The target was a Rad60/SUMO-like domain-containing protein from Pseudovibrio.

Target sequence: MLHFENYDKLYDPSMLSVIRDGIVIFSDSTSLSSWLSKKWNISSSKKQQYNDGSVDDEIKMESIKKPNVRMNIMYRSNRTISFSRPPTTIEAAYMFCDQLRKDFPELNGKLIFVNEYGEIVRFPFDCSDDELCRRIGLDGEFHDHDLMQEMGLE

Starting nanobody, numbered sequentially along the chain: QVQLVESGGGLVQAGGSLRLSCAASGFNFSGGFMHWYRQAPGKEREWVAAIFVGMGLDHYADSVKGRFTISRDNAKNTVYLQMNSLKPEDTAVYYCNVREFDRDRGNVSYWGQGTQVTVSS

A model of the two together, with the target as the first chain:
């Protein structure tokens, strides 16, 4: 059983989840919302349009199992899932990431987590719950220099 | 020596637009995470937007979503903040900030000098 207070020092409330180019998880906002609704009560869903023509789906939700656990995401189709802070906590981010890794095992090794310091972390689906929480709450431990080189970023 | 130089600030009427620039040097630009912060008089510095330069991954504070767009020009080592539909509440000094993970030092952060944006009613 996870004790989320053990990760309070690791969690950075500004989190980015990155879907690499060419990967399609959700074909549209309806498929995303349907998937989220398996574990989350959606309290708000709206489209946010930007000047460059890009569109985010902004979704606010709370956990069905633990209704005081809330999160907000911004989904840019086939590109990124970003966590808003507040209210996203390490527990909320874990529950979301655990749902993702269990429902999309074919994406193992294809997703990248990027935090506000430019740390890039591979998102392996076969890690322990403790390792997943530590990767979400990044402080440099899992920064992937090999991936940076593979992508031409260093 | 890391240098961040902001420009493009000024006085604008509510509903108007401004484009801020942050010219960067002295670090690995493509591996950098560039941020815009702002600070209004008597308030704490507030995060506005960020871009992971090499992948073009952008993220925004709730207060500016849809109105502001962050972008980069890798050839010029420059990050931009396009600010549309400006409100008096957007009045602040805007700061460019880069964060990078240094192998020997861990997380490091550098700041520019700031550029004033004033939005009149």
């Amino acid at each position: 059983m996870l004790h989320f207070e053990n990760y309070d020092k690791l969690y950075d409330p500004s989190m980015l989840s990155v879907i690499r180019d060419g990967i399609v998880i959700f074909s549209d906002s309806t498929s995303l919302s349907s998937w989220l609704s398996k574990k989350w009560n959606i309290s708000s869903s709206k489209k946010q349009q930007y000047n460059d023509g890009s569109v985010d789906d902004e979704i606010k939700m709370e956990s069905i199992k633990k209704p005081n656990v809330r999160m907000n995401i911004m989904y840019r189709s086939n590109r990124t899932i970003s966590f808003s802070r507040p209210p996203t906590t390490i527990e909320a981010a874990y529950m979301f990431c655990d749902q993702l890794r269990k429902d999309f095992p074919e994406l193992n090794g294809k997703l990248i987590f990027v935090n506000e310091y430019g740390e890039i972390v591979r998102f392996p689906f076969d890690c322990s719950d403790d390792e997943l929480c530590r990767r979400i709450g990044l402080d440099g431990e899992f920064h992937d220099h090999d991936l940076m080189q593979e992508m031409g970023l260093e | 020596q890391v240098q961040l130089v902001e420009s493009g600030g000024g006085l604008v009427q509510a509903g108007g637009s401004l484009r801020l620039s942050c010219a960067a040097s002295g670090f690995n630009f493509s591996g950098g995470f560039m941020h815009w912060y702002r600070q209004a008089p008597g308030k704490e510095r507030e995060w506005v937007a960020a871009i992971f330069v090499g992948m073009g991954l952008d993220h925004y504070a709730d207060s500016v979503k849809g109105r502001f767009t962050i972008s980069r020009d890798n050839a010029k080592n420059t990050v931009y903040l396009q600010m549309n539909s400006l409100k008096p509440e957007d009045t602040a000094v805007y700061y460019c900030n880069v964060r990078e993970f240094d192998r020997d030092r861990g997380n490091v952060s550098y700041w520019g000098q700031g550029t004033q944006v004033t939005v009149s009613s």

Every structure and binding effect described here was predicted by computer, and none was measured.

## Candidate 1: N28T + R99Y + V108T

N28T + R99Y + V108T was predicted to bind far more weakly than the starting design. In the original nanobody, N28 in CDR1 hydrogen-bonded to the backbone of target L153. In CDR3, R99 lay against target E116 and Y117 and formed a salt bridge with E116, while V108 made no steady contact. The variant could not be placed reliably on the target, so the damage could not be traced to one substitution.

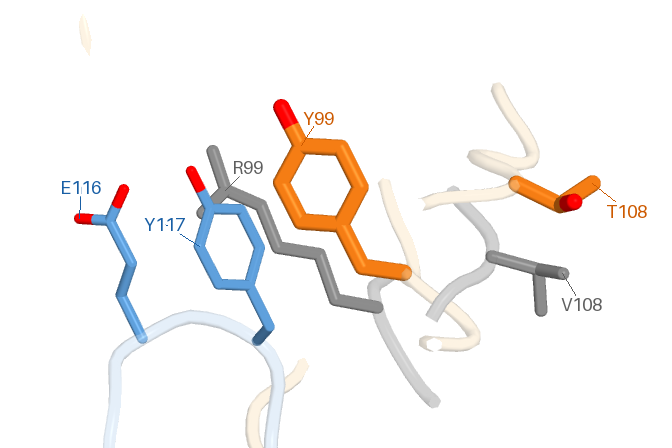
R99Y and V108T beside target E116 and Y117, with old side chains in gray, new ones in orange and target residues in blue. The close-ups each come from a single predicted structure, whose polar contacts are dashed; the description keeps to bonds found in a majority of the models.

## Candidate 2: F52Y + G56Q + F101W

With F52Y + G56Q + F101W, predicted affinity was also far lower than at the start. F52 in CDR2 had occupied a hydrophobic patch formed by target V114, G118, I120 and L153. G56 had grazed target R79, and F101 had rested on target E119, G140, H143 and H145. All three replacements were larger, making crowding plausible, but no dependable complex emerged to confirm it.

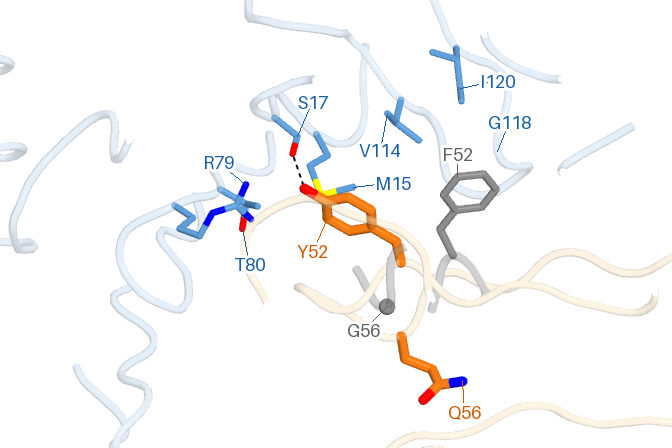
F52Y and G56Q near target R79, V114, G118 and I120.

## Candidate 3: D58W

D58W alone was predicted to be severely damaging to the starting design. This CDR2 aspartate had formed a salt bridge with target R76, and the variant had no convincing binding mode. Tryptophan is both uncharged and bulky, so the lost charge pair, a poor fit or both could have been responsible.

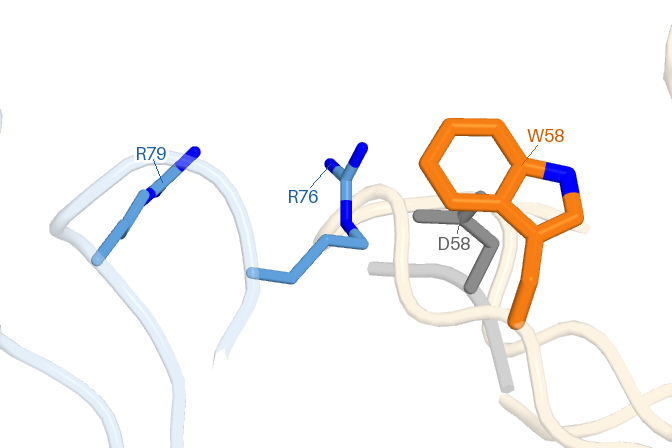
D58W beside target R76 and R79.

## Candidate 4: S30D + G56V + N107I

S30D + G56V + N107I gave much lower predicted affinity, leaving the starting design as the running best. S30 had brushed target G152 and L153, G56 had sat at the edge of target R79, and N107 had leaned on target Y117. The variant's position was too uncertain to show what the replacements did.

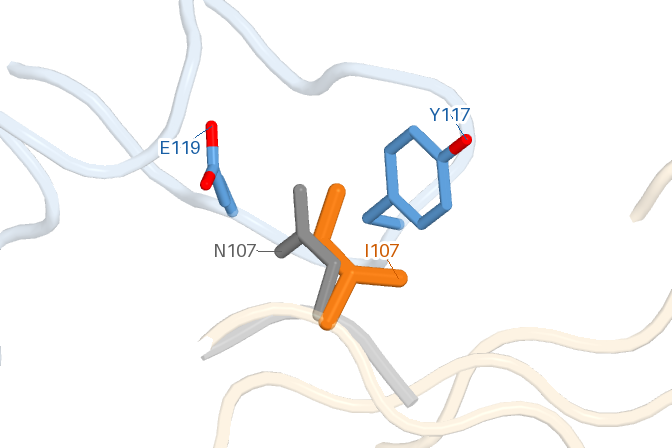
N107I laid onto the starting design's pose, with target Y117 and E119.

## Candidate 5: S109D

S109D was predicted to bind more tightly and became the running best. The CDR3 serine had no consistent partner, and the aspartate only skimmed target Y117. Over in CDR1, binder S30 gained a hydrogen bond to the backbone of target L153. The local contact hardly explained the gain, which may have come from a small change in how the loops sat.

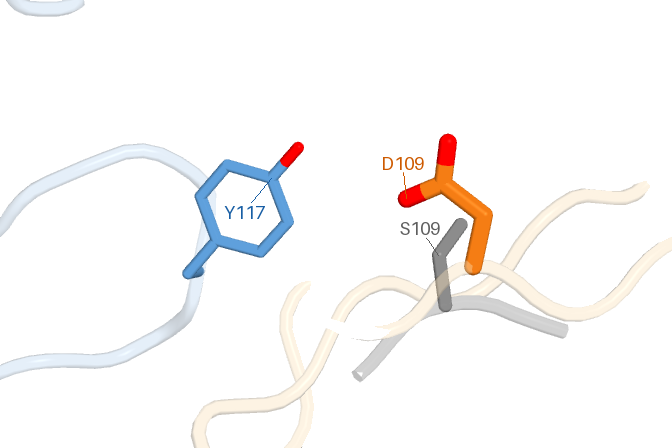
S109D near target Y117.

## Candidate 6: R99K + F101R + N107R

Added on top of S109D, R99K + F101R + N107R was predicted to be advantageous and was carried forward. R101 kept the phenylalanine's contacts with target Y117, E119, G140 and H143, and added a salt bridge to E119. R107 stayed against target Y117 while also pairing with E119 and hydrogen-bonding to the L138 backbone. K99 still touched target E116 and Y117, but lost both the E116 salt bridge and an unfavorable approach to positively charged target R85.

Elsewhere, binder R103 gained a salt bridge with target E154. Better charge matching between CDR3 and this acidic surface probably helped, though no substitution could be credited alone.

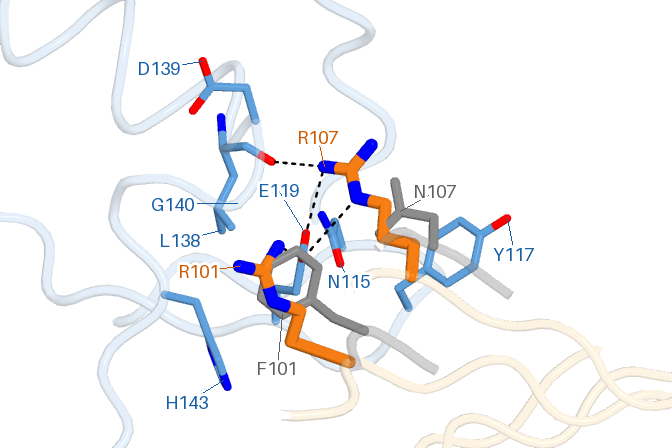
F101R and N107R among target Y117, E119, L138, G140 and H143.

## Candidate 7: S30I + F33M + E100F

Predicted affinity was higher again with S30I + F33M + E100F, and all three joined the running best. I30 traded serine's backbone hydrogen bond for packing against target L153, a natural partner for a hydrophobic side chain. The flexible M33, also in CDR1, kept contact with target E116, Y117 and G118, gave up V114 and N115, and reached P13. F100, like the glutamate before it, only grazed target Y117. The CDR1 contacts changed most, but the three effects were not separated.

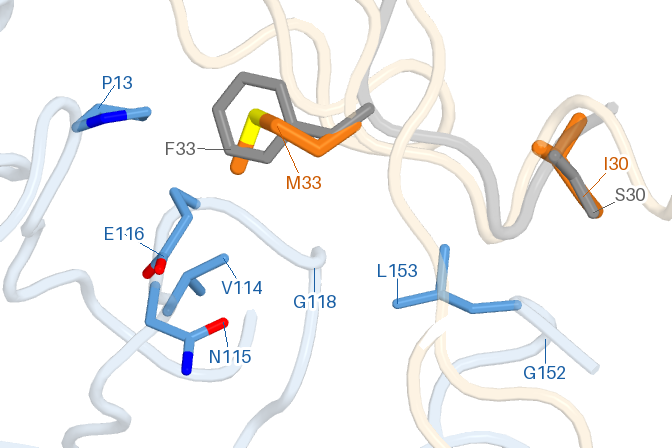
F33M and S30I with target P13, E116, G118 and L153.

## Candidate 8: F52N

F52N was predicted to bind more weakly than the running best, candidate 7. The phenyl ring had covered target V114, G118, I120 and L153, whereas asparagine scarcely reached the first two. Binder A50 and H59 also lost contact with target P13. A small polar side chain seemed a poor match for this greasy patch, and a few new contacts elsewhere did not compensate.

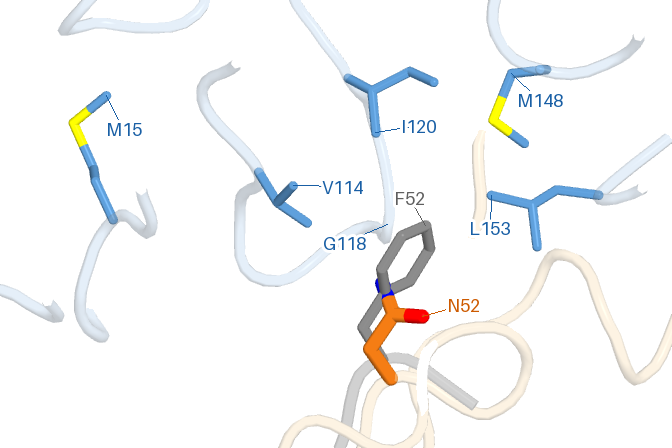
F52N facing target V114, G118, I120 and L153.

## Candidate 9: L57Q + K99Y + V108W

L57Q + K99Y + V108W was predicted to be highly damaging to the running best. Locally, little seemed amiss: Q57 retained leucine's contacts with target M15 and T80 and added a hydrogen bond to S17. Y99 stayed on target E116 and Y117, and W108 lost only a faint touch on Y117. The cost may have come from rearranging CDR3, where R101, R103 and R107 lost interactions with target H143, E154 and E119, respectively, even as other contacts formed.

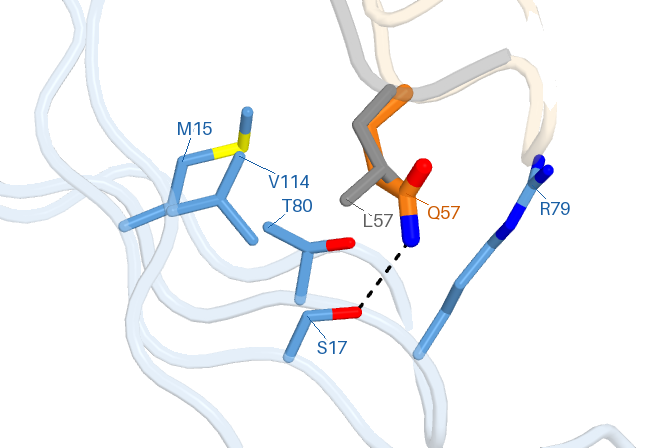
L57Q beside target M15, S17 and T80.

## Candidate 10: M55I + H59Q + R107K

For M55I + H59Q + R107K, predicted affinity fell far below the running best. M55 had spanned target I112, M151 and L153, but the shorter, branched isoleucine reached only M151. Q59 exchanged packing on target P13 and S82 for a hydrogen bond to the F83 backbone. K107 still touched target Y117 but, despite its positive charge, lost arginine's bonds to E119 and L138. Any of these losses could have contributed.

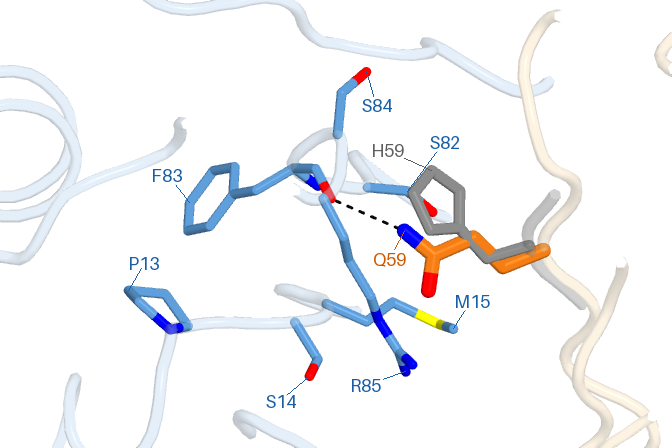
H59Q near target P13, S82 and F83.

## Candidate 11: N28Y + A50Q + F52V

The nanobody carrying N28Y + A50Q + F52V was predicted to bind much more weakly than the running best. Y28 lay against target L153 and E154 in place of asparagine's backbone hydrogen bond, and Q50 lost alanine's contact with target P13. V52 kept only a glancing contact with target L153, again suggesting that this patch needed a larger side chain. The whole binder shifted, pulling its H35 off target E116 and its L57 off target M15.

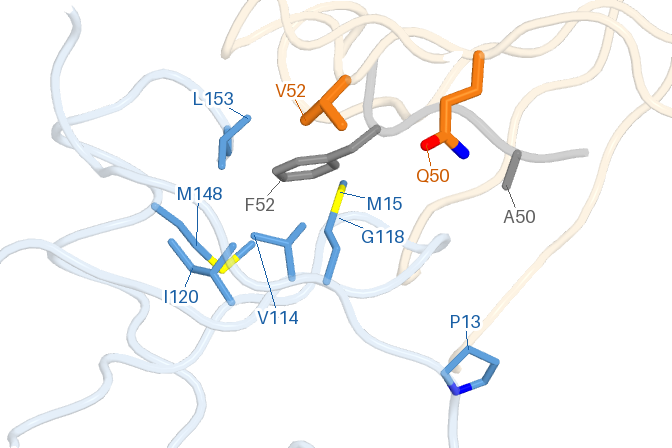
F52V and A50Q with target P13, V114, I120 and L153.

## Candidate 12: G31R + K99R + V108P

G31R + K99R + V108P sharply lowered predicted affinity relative to the running best. R31 settled against target M148, which glycine had only brushed, and R99 recovered its salt bridge with target E116. However, P108 no longer reached target Y117, and binder N28, R101 and R103 lost their links to target L153, H143 and E154, respectively. Removing a glycine and adding a proline both restrict the backbone, which may have distorted the loops.

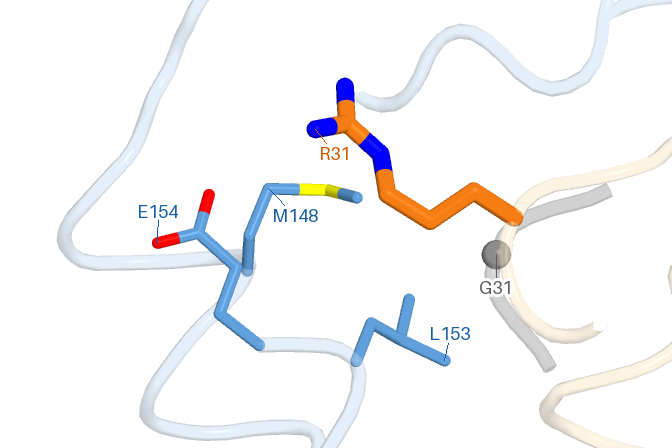
G31R near target M148, L153 and E154.

## Candidate 13: G54E + R101T + R107W

Against the running best, G54E + R101T + R107W was predicted to be very damaging. It removed both arginines that paired with target E119 and put a charge where glycine had sat beside hydrophobic target L153. Either change could have hurt, but the modelled complex was too uncertain to tell.

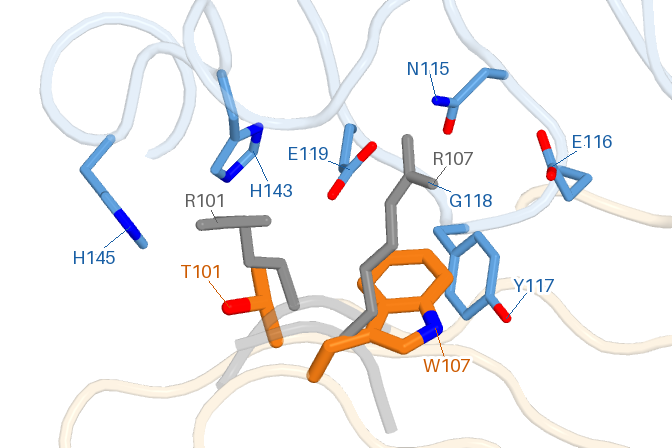
R107W and R101T laid onto the earlier design's pose, with target Y117, E119 and H143.

## Candidate 14: R101L

R101L was predicted to be tolerated, with affinity about unchanged, and the running best kept its arginine. Leucine preserved the packing against target E119 and H143 without the salt bridge, while binder D109 gained a hydrogen bond to target Y117. This suggested that charge at position 101 was dispensable, at least while R107 still paired with target E119.

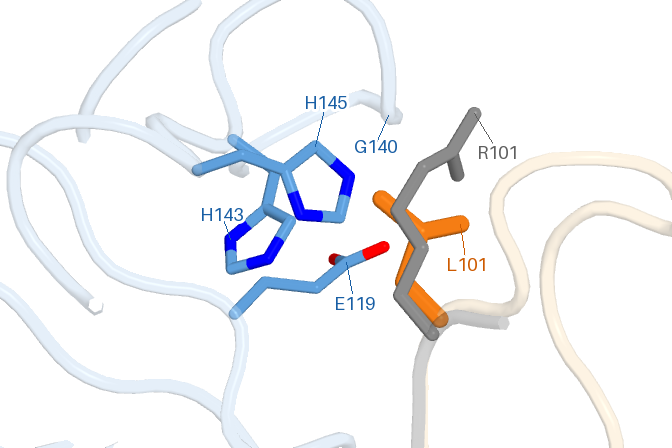
R101L beside target E119, G140, H143 and H145.

## Candidate 15: I30V

Predicted affinity was lower with I30V than with the running best. Valine, one carbon smaller, still rested on target L153, so the local contacts offered little explanation. Farther away, binder A50 lost target P13, and H59 lost target P13 and S82, although D109 gained a hydrogen bond to target Y117. The smaller side chain may have altered how the nanobody was seated.

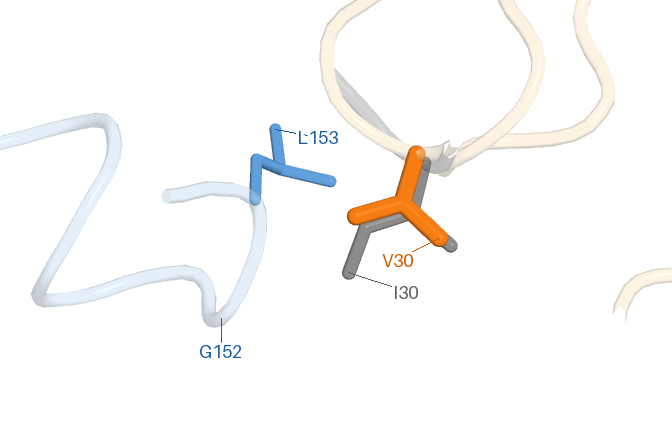
I30V next to target G152 and L153.

## Candidate 16: N28D + I30L + R107E

N28D + I30L + R107E was predicted to bind far more weakly than the running best. D28 lost the hydrogen bond to the backbone of target L153, while L30 kept packing against that residue. E107 hydrogen-bonded to target Y117 but gave up the bonds to E119 and L138. Placing negative charges near target E119 and E154 was a likely source of the penalty.

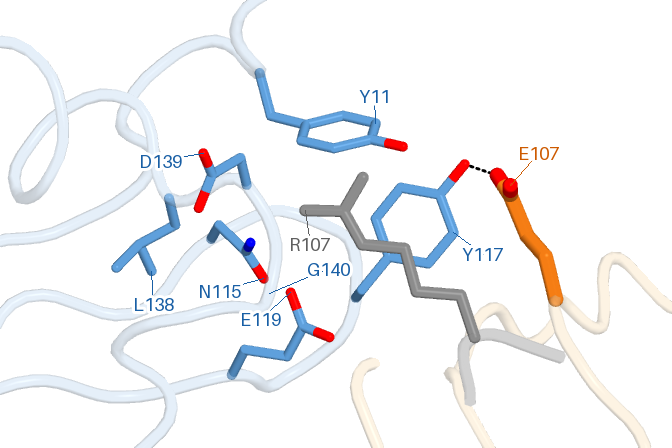
R107E among target Y117, E119, L138 and D139.

## What this target wants from a binder

The best design overall was candidate 7, which carried S30I + F33M + R99K + E100F + F101R + N107R + S109D and was predicted to bind far more tightly than the start, with a confidently modelled interface.

Final sequence: QVQLVESGGGLVQAGGSLRLSCAASGFNFIGGMMHWYRQAPGKEREWVAAIFVGMGLDHYADSVKGRFTISRDNAKNTVYLQMNSLKPEDTAVYYCNVKFRDRDRGRVDYWGQGTQVTVSS

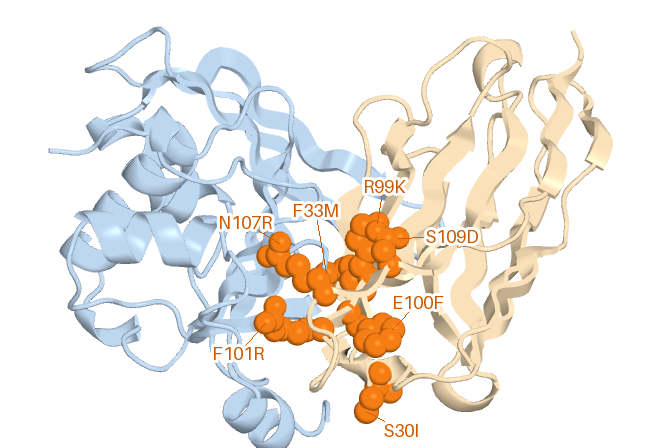
The final complex, with the target in pale blue, the binder in pale orange and side chains that differ from the start as orange spheres.

The predictions favored hydrophobic cover for the target surface around V114, I120, M151 and L153, supplied by binder F52, I30 and M55. Single substitutions supported the phenyl ring at 52 and isoleucine over valine at 30. Binder N28 and H35 added hydrogen bonds to the target backbone, while M33 and K99 lay against target E116 and Y117.

They also favored matched charges: aspartate at binder position 58 facing target R76, and arginines at 107 and 103 facing target E119 and E154, although 107 was only changed alongside other positions and 103 was never varied. Position 101 accepted either arginine or leucine against target E119 and H143. Aspartate at 109 was preferred to serine despite little direct contact.

The changes to avoid, by these predictions, were shrinking binder F52 or I30, putting tryptophan in place of D58, and combinations that replaced N28, G56, R107 or V108. A new hydrogen bond or salt bridge was often not enough when established contacts were lost elsewhere.